# Side-chain replacements in a minibinder against human MBD3

The site on human methyl-CpG-binding domain protein 3 (MBD3) poses a problem of both charge and shape. It is rich in arginine and lysine, whose positive tips sit on long, flexible hydrocarbon stems, and it spans strands, loops and a helix. A binder must make up for the water it displaces from these groups while fitting an uneven surface.

Target sequence: GSMERKRWECPALPQGWEREEVPRRSGLSAGHRDVFYYSPSGKKFRSKPQLARYLGGSMDLSTFDFRTGKMLM

Starting design, a helical minibinder of 88 residues: SAEEEREIEDLLHAGLSVLRDGEEEGEAAGRREFKEFFREYASDPEFARIASRVTDELMRKFAEVNPEFARFLPEIRRLVEEVRREMQ

A model of the two together, with the target as the first chain:
Amino acid sequence: GSMERKRWECPALPQGWEREEVPRRSGLSAGHRDVFYYSPSGKKFRSKPQLARYLGGSMDLSTFDFRTGKMLM
Amino acid sequence: SAEEEREIEDLLHAGLSVLRDGEEEGEAAGRREFKEFFREYASDPEFARIASRVTDELMRKFAEVNPEFARFLPEIRRLVEEVRREMQ
């Protein structure tokens, strides 16, 4: 079910980076999902500005969609 | 717009996650991490306008339908205000 945490490698990011989806448990947005990313060292990233500051020097994130974890075409 | 409303909501949930995670690491660490998170977001040219939409009124309305956010509302309000003052 969609109410479980999911965490898997993110193909659009470098090797070892993972994308996590965490379901929101209450309120009108219950069932919606928060998205986080983890570096290979386990550092947690919660926004595109944060991710871009860490990775933007080594890859082009201009088309990266933080919510879906995919590069936009 | 609907896209901006979604981005604001995502920002508020991300900020909440910092403080929620910080409960295990200690209040001072959580406050410091929240301020770094919000400052970085608000200083990004592509996202500064979204950050500017996080007003007291918007946060109160969000808390009315999100009990977990409501638990942290006084602290989040204070930290956002502190960051904004520091960025002036």

Nothing here is measured in the laboratory; the structures and the effects all come from computational prediction. Each variant is made from the working design, the best so far, and is compared with it.

## 1. Gly15 to Leu

Gly15, in the binder's first helix, has no consistent contact with the target. With Leu here, predicted affinity is higher, and the variant becomes the working design.

Leu15 makes no lasting target contact either, although binder Ser17 gains a backbone hydrogen bond to target Arg46. Leucine favors helices far more than glycine does, so the benefit may come from a steadier helix.

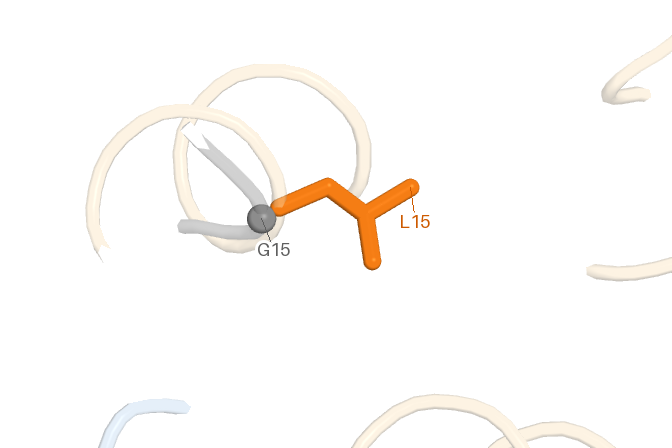
Gly15 to Leu, with the old side chain gray and the new one orange; target residues, blue in close-ups, are too distant to appear here. These views use one predicted model apiece and draw its polar contacts as dashes; the description keeps to bonds found in a majority of the models.

## 2. Phe37 to Tyr and Tyr41 to Lys

In the binder's second helix, Phe37 rests against target Arg46, Ser47 and Gln50, while Tyr41 covers target Ser47 and Pro49. The pair of replacements is expected to reduce affinity greatly and is dropped.

The binder can no longer be placed reliably, so its new contacts are unknown. Adding a hydroxyl to one ring and exchanging the other for a positive charge may disrupt an aromatic patch.

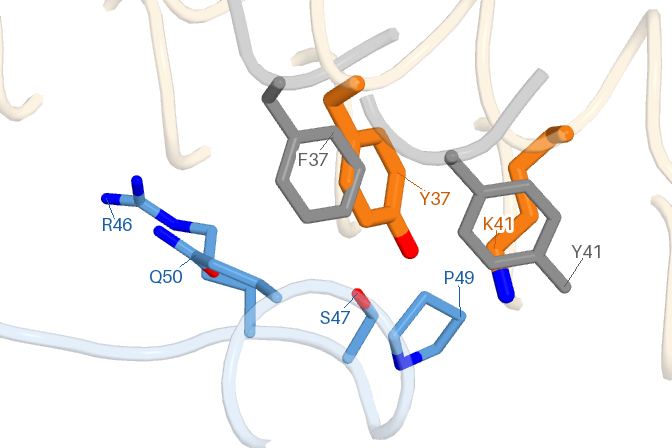
Phe37 to Tyr and Tyr41 to Lys, with target Arg46, Ser47, Pro49 and Gln50.

## 3. Arg20 to Asn and Phe37 to Glu

Arg20, in the binder's first helix, forms a salt bridge with target Asp34 but lies near the like charges of Arg24 and Arg25. Binder Phe37 contacts target Arg46, Ser47 and Gln50. Predicted affinity is much lower, and the working design stands.

Asn20 has no stable partner, and the Ser17 backbone bond disappears. Glu37 lies against Arg46 and pairs with its charge, but loses Ser47 and Gln50. The new salt bridge apparently cannot repay the combined losses.

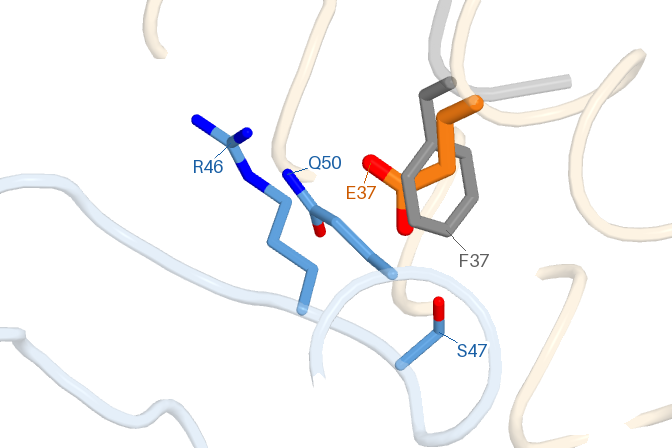
Phe37 to Glu, with target Arg46, Ser47 and Gln50.

## 4. Glu40 to Trp

Glu40, in the binder's second helix, lies against target Gln50 and Arg53 and forms a salt bridge with the latter. Tryptophan is expected to reduce affinity sharply and is not kept.

Trp40 touches only Arg53. The bulky ring probably fits poorly against the target helix, and it gives up a polar interaction with the arginine.

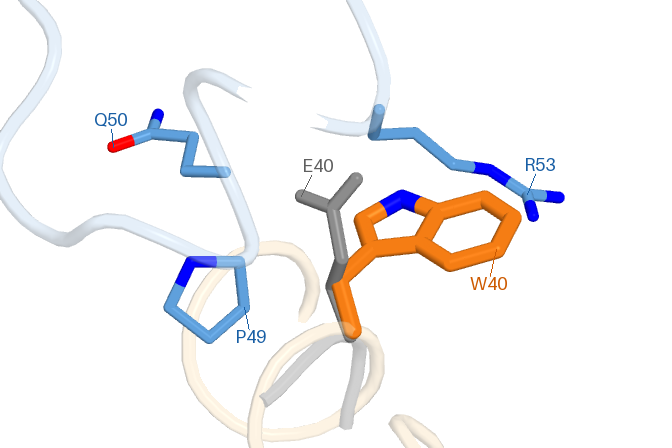
Glu40 to Trp, with target Pro49, Gln50 and Arg53.

## 5. Asp10 to Gln and Asp21 to Glu

Both aspartates form salt bridges from the binder's first helix, Asp10 with target Arg67 and Asp21 with target Lys44 and Arg46. The variant has lower predicted affinity and is set aside.

Glu21 preserves its salt bridges, whereas Gln10 only grazes target Arg24 and Phe66, and the Ser17 backbone bond is lost. Removing the charge at position 10 is a plausible cause, though the replacements are not separated.

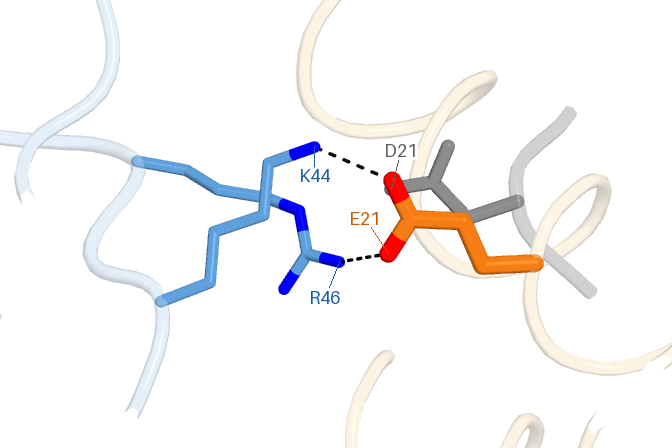
Asp21 to Glu, with target Lys44 and Arg46.

## 6. Asn66 to Gln

Asn66, in a binder loop, has marginal contact with target Arg24. Predicted affinity is essentially unchanged with Gln, so Asn stays.

Gln66 brushes target Ser26 and Gly27, suggesting that neither amide contributes much. The Ser17 backbone bond is lost without evident cost, which argues against its importance.

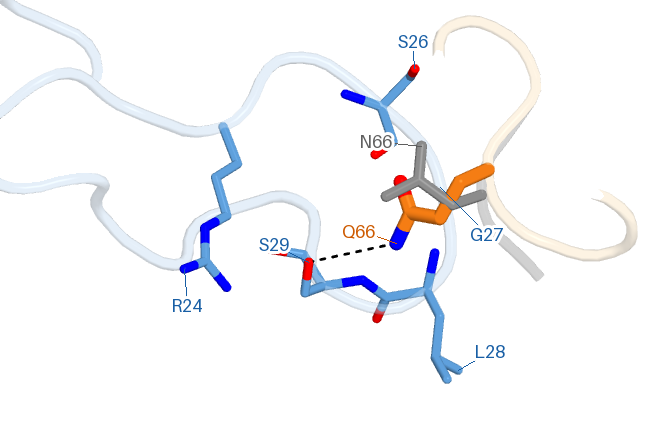
Asn66 to Gln, with target Arg24 and Ser26 through Ser29.

## 7. Glu3 to Asp and Phe37 to Tyr

Glu3, early in the binder's first helix, just reaches target Arg67, while binder Phe37 sits against target Arg46, Ser47 and Gln50. Together the replacements give far lower predicted affinity, and neither is retained.

No dependable binding geometry emerges. Tyr37 is shared with variant 2, which casts suspicion on its hydroxyl, a group that is costly to bury without a partner. Neither variant tests it alone.

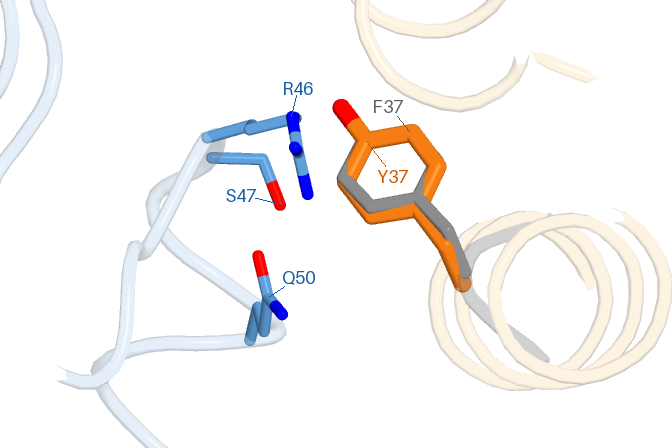
Phe37 to Tyr, with target Arg46, Ser47 and Gln50.

## 8. Phe37 to Lys and Tyr41 to His

Between them, these binder rings cover target Arg46, Ser47, Pro49 and Gln50. Replacing them is expected to reduce affinity severely, and both are left as they were.

The position of the binder is too uncertain to assign contacts. Lysine would bring positive charge toward Arg46 and histidine offers less surface than tyrosine, so either could contribute.

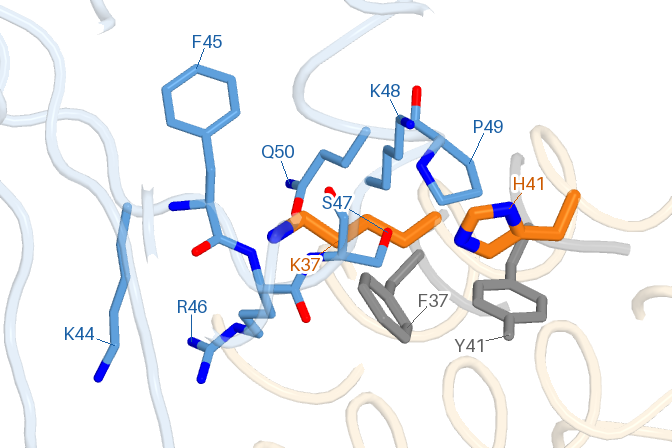
Phe37 to Lys and Tyr41 to His, overlaid on the working design's pose, with target Lys44 through Gln50.

## 9. Asp10 to Glu and Arg20 to Tyr

Binder Asp10 pairs with target Arg67, and binder Arg20 pairs with target Asp34 near Arg24 and Arg25. Predicted affinity is lower after the replacements, which are discarded.

Glu10 keeps the salt bridge, but Tyr20 finds no regular contact. The Ser17 backbone bond and the contact of binder Glu40 with target Gln50 also go. As in variant 3, losing the Asp34 pairing may outweigh any relief from repulsion.

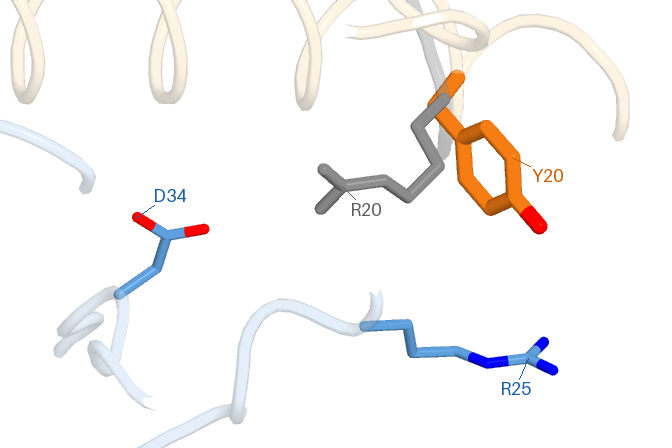
Arg20 to Tyr, with target Arg25 and Asp34.

## 10. Glu33 to Asp

From the binder's second helix, Glu33 forms a salt bridge with target Arg46. Shortening it leaves predicted affinity about the same, and the working design keeps Glu.

Asp33 no longer holds the target, and the Ser17 backbone bond is absent. This salt bridge may be dispensable because binder Asp21 also pairs with Arg46.

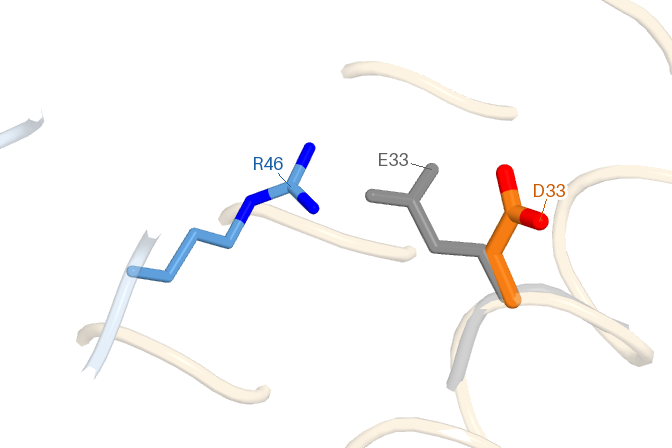
Glu33 to Asp, with target Arg46.

## 11. Arg6 to Leu and Val65 to Ala

Arg6, in the binder's first helix, sits near the like charge of target Arg67, and Val65, in the fourth, skims target Leu28. Little change in affinity is predicted, and the variant is not adopted.

Leu6 settles against Arg67 and Ala65 against Leu28. Binder Asn66 gains a hydrogen bond to target Ser29, while the Ser17 backbone bond goes. These changes may be minor or may cancel.

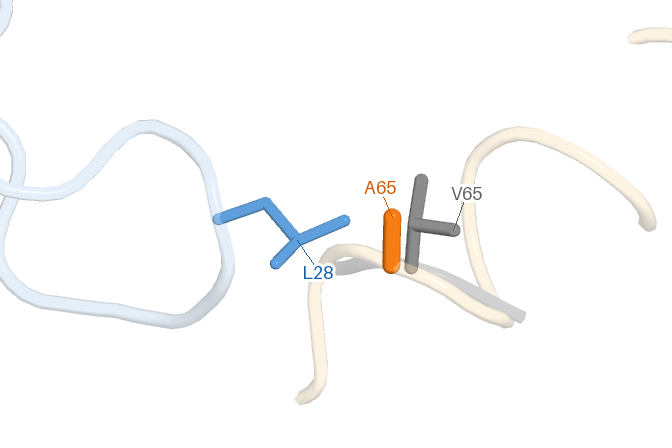
Val65 to Ala, with target Leu28.

## 12. Glu9 to Ala and Glu40 to Thr

Glu9, in the binder's first helix, lightly contacts target His32. Binder Glu40 meets target Gln50 and forms a salt bridge with Arg53. The replacements are expected to enhance affinity, and both join Leu15 in the working design.

Ala9 only grazes target Arg24. Thr40 fits against target Pro49 and Arg53 and hydrogen-bonds to the arginine, while the Ser17 backbone bond is lost. A compact polar residue may suit this spot better than Glu or Trp, but alanine could also help by stabilizing its helix.

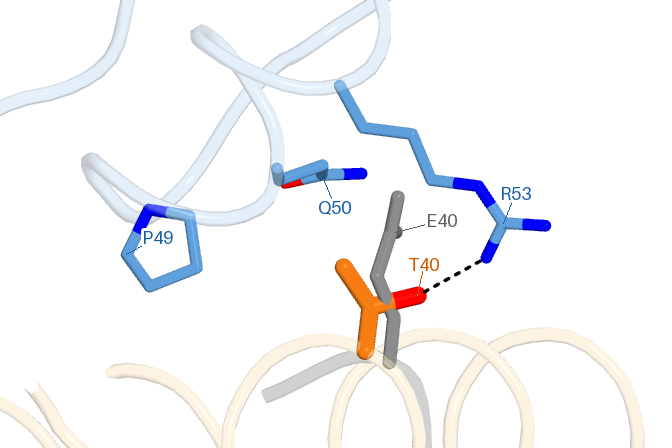
Glu40 to Thr, with target Pro49, Gln50 and Arg53.

## 13. Glu36 to Trp and Glu68 to His

Neither Glu36, in the binder's second helix, nor Glu68, in the fifth, contacts the target consistently. Predicted affinity is much lower for the variant, so both glutamates remain.

Trp36 leans on target Lys43 and Gln50, His68 brushes target Ser26, and binder Thr40 loses its hydrogen bond to Arg53. The large ring may disturb the neighboring fit, and removing negative charge may weaken attraction to this basic site.

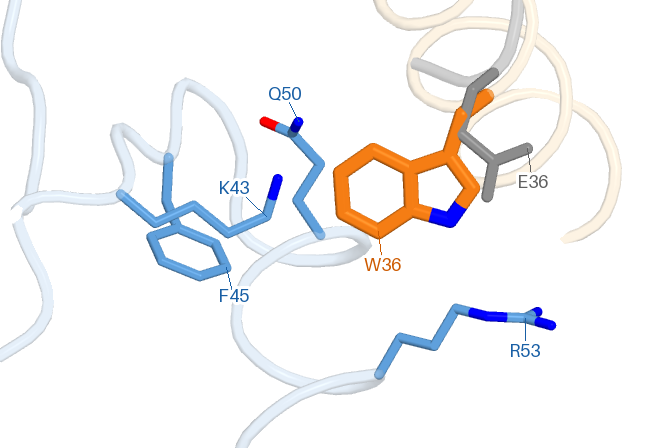
Glu36 to Trp, with target Lys43, Phe45, Gln50 and Arg53.

## 14. His13 to Met and Val18 to Gln

Along the binder's first helix, His13 lies against target Arg24 and Val18 against target Arg46. This combination is expected to reduce affinity greatly and is not carried forward.

The prediction yields no trustworthy arrangement of the complex, so contacts cannot explain the result. Possibly the longer, polar glutamine cannot reproduce valine's compact fit against Arg46, but the loss of histidine may matter as much.

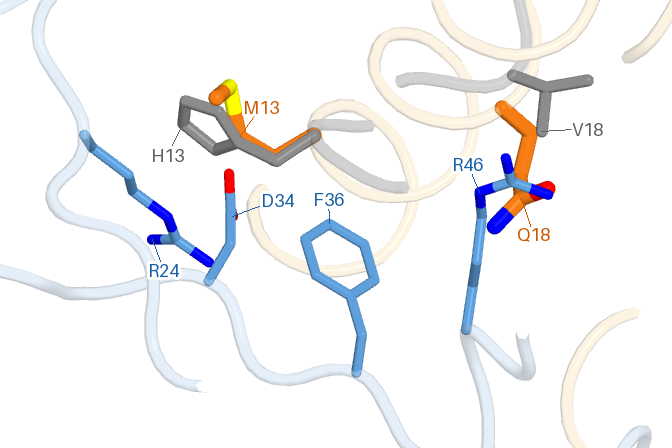
His13 to Met and Val18 to Gln, overlaid on the working design's pose, with target Arg24, Asp34, Phe36 and Arg46.

## 15. Val18 to Ala and Asp44 to Tyr

Binder Val18 contacts target Arg46, and Asp44, in the loop after the second helix, contacts target Pro49. The result is a far lower predicted affinity, leaving the working design unchanged.

Ala18 scarcely reaches Arg46. Tyr44 covers target Pro49 and Ala52 and hydrogen-bonds to the Arg53 backbone. Elsewhere, binder Glu3 gains a salt bridge with target Arg67, binder Asp10 approaches the like charge of target Asp34, and binder Phe47 leaves target Lys48. These scattered changes suggest a shifted interface whose new contacts do not offset its losses.

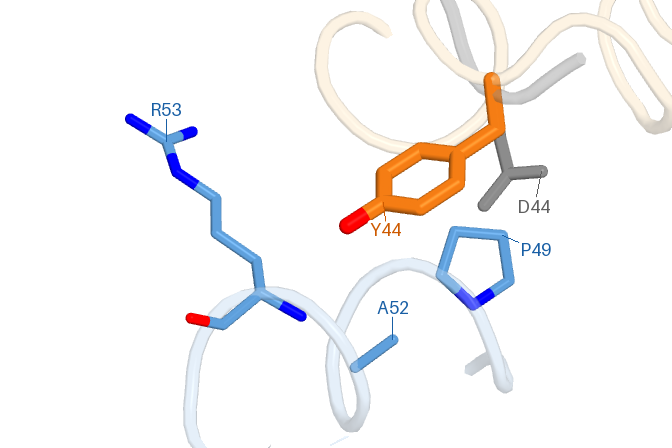
Asp44 to Tyr, with target Pro49, Ala52 and Arg53.

## 16. Phe37 to Trp

Binder Phe37, seated against target Arg46, Ser47 and Gln50, is here replaced alone. Predicted affinity is much lower with Trp, and Phe is retained.

Trp37 keeps the same partners and adds a hydrogen bond to Gln50, so the contacts do not account for the drop. A space suited to a plain phenyl ring, intolerant of extra bulk or polarity, would fit every variant at this position.

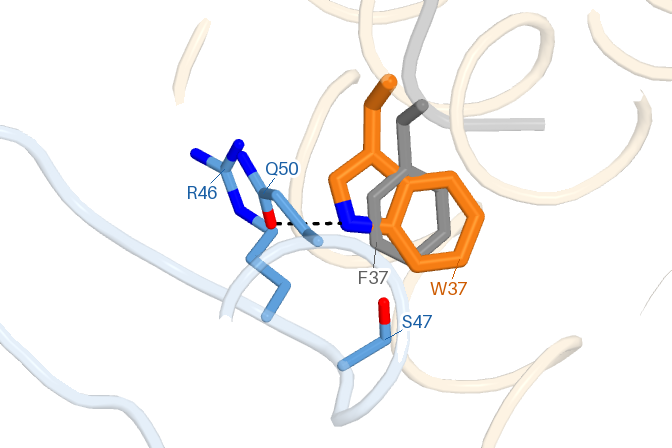
Phe37 to Trp, with target Arg46, Ser47 and Gln50.

## 17. Asp44 to Arg

The binder's loop residue Asp44 rests on target Pro49. Arginine is expected to reduce affinity sharply and is not adopted.

Arg44 still touches Pro49, leaving no lost contact to blame. Like Tyr in variant 15, it adds bulk and removes a negative charge near a basic target helix. Either effect, or a change in loop shape, could be responsible.

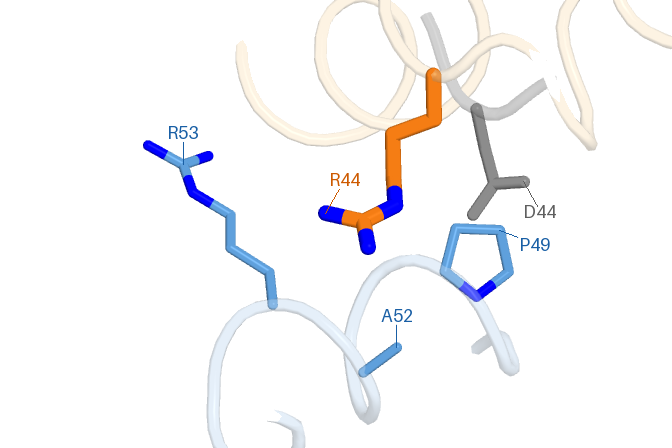
Asp44 to Arg, with target Pro49, Ala52 and Arg53.

## The final design and what the target favors

The best design is variant 12, which carries Glu9 to Ala, Gly15 to Leu and Glu40 to Thr. Its predicted affinity is higher than that of the starting design, and its interface is modelled with confidence.

Final sequence: SAEEEREIADLLHALLSVLRDGEEEGEAAGRREFKEFFRTYASDPEFARIASRVTDELMRKFAEVNPEFARFLPEIRRLVEEVRREMQ

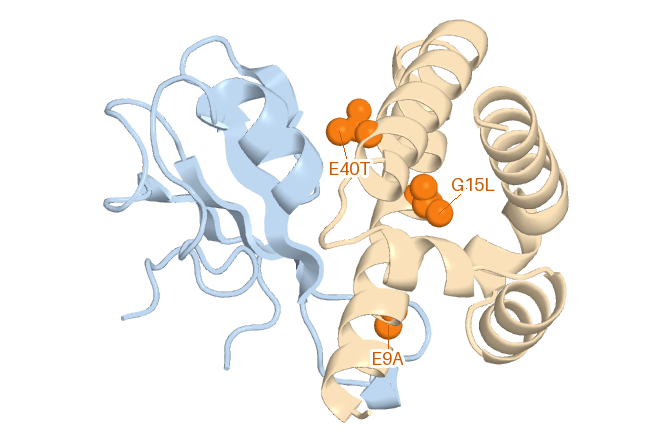
The final complex, with the target pale blue, the binder pale orange and the side chains that differ from the start as orange spheres.

The predictions favor an acidic binder face with closely fitted nonpolar groups. On the first helix, Glu7 and Asp10 pair with target Arg67, Asp10 also with Arg24, and Asp21 with Lys44 and Arg46. Binder His13 rests on target Arg24, and binder Ser17 meets target Phe36 and hydrogen-bonds to Arg46. A helix-forming leucine is preferred to glycine at position 15, even without target contact.

The target stretch from Arg46 to Arg53 appears especially selective. Here the predictions favor a binder with Phe at 37, a compact hydrophobic residue such as Val at 18, and a small acidic one at 44, with Tyr41 and Phe47 lying against target Pro49. A short hydrogen-bonding Thr at 40 is favored in combination with Ala9. Binder positions 6, 33, 65 and 66 tolerate the replacements tried.

The predictions argue against bulkier side chains at 37, 40 and 44 and, less directly, against polar groups at 37, removing Arg20, or stripping negative charge without compensation. An added hydrogen bond or salt bridge is not in itself expected to enhance affinity unless the side chain that makes it also fits.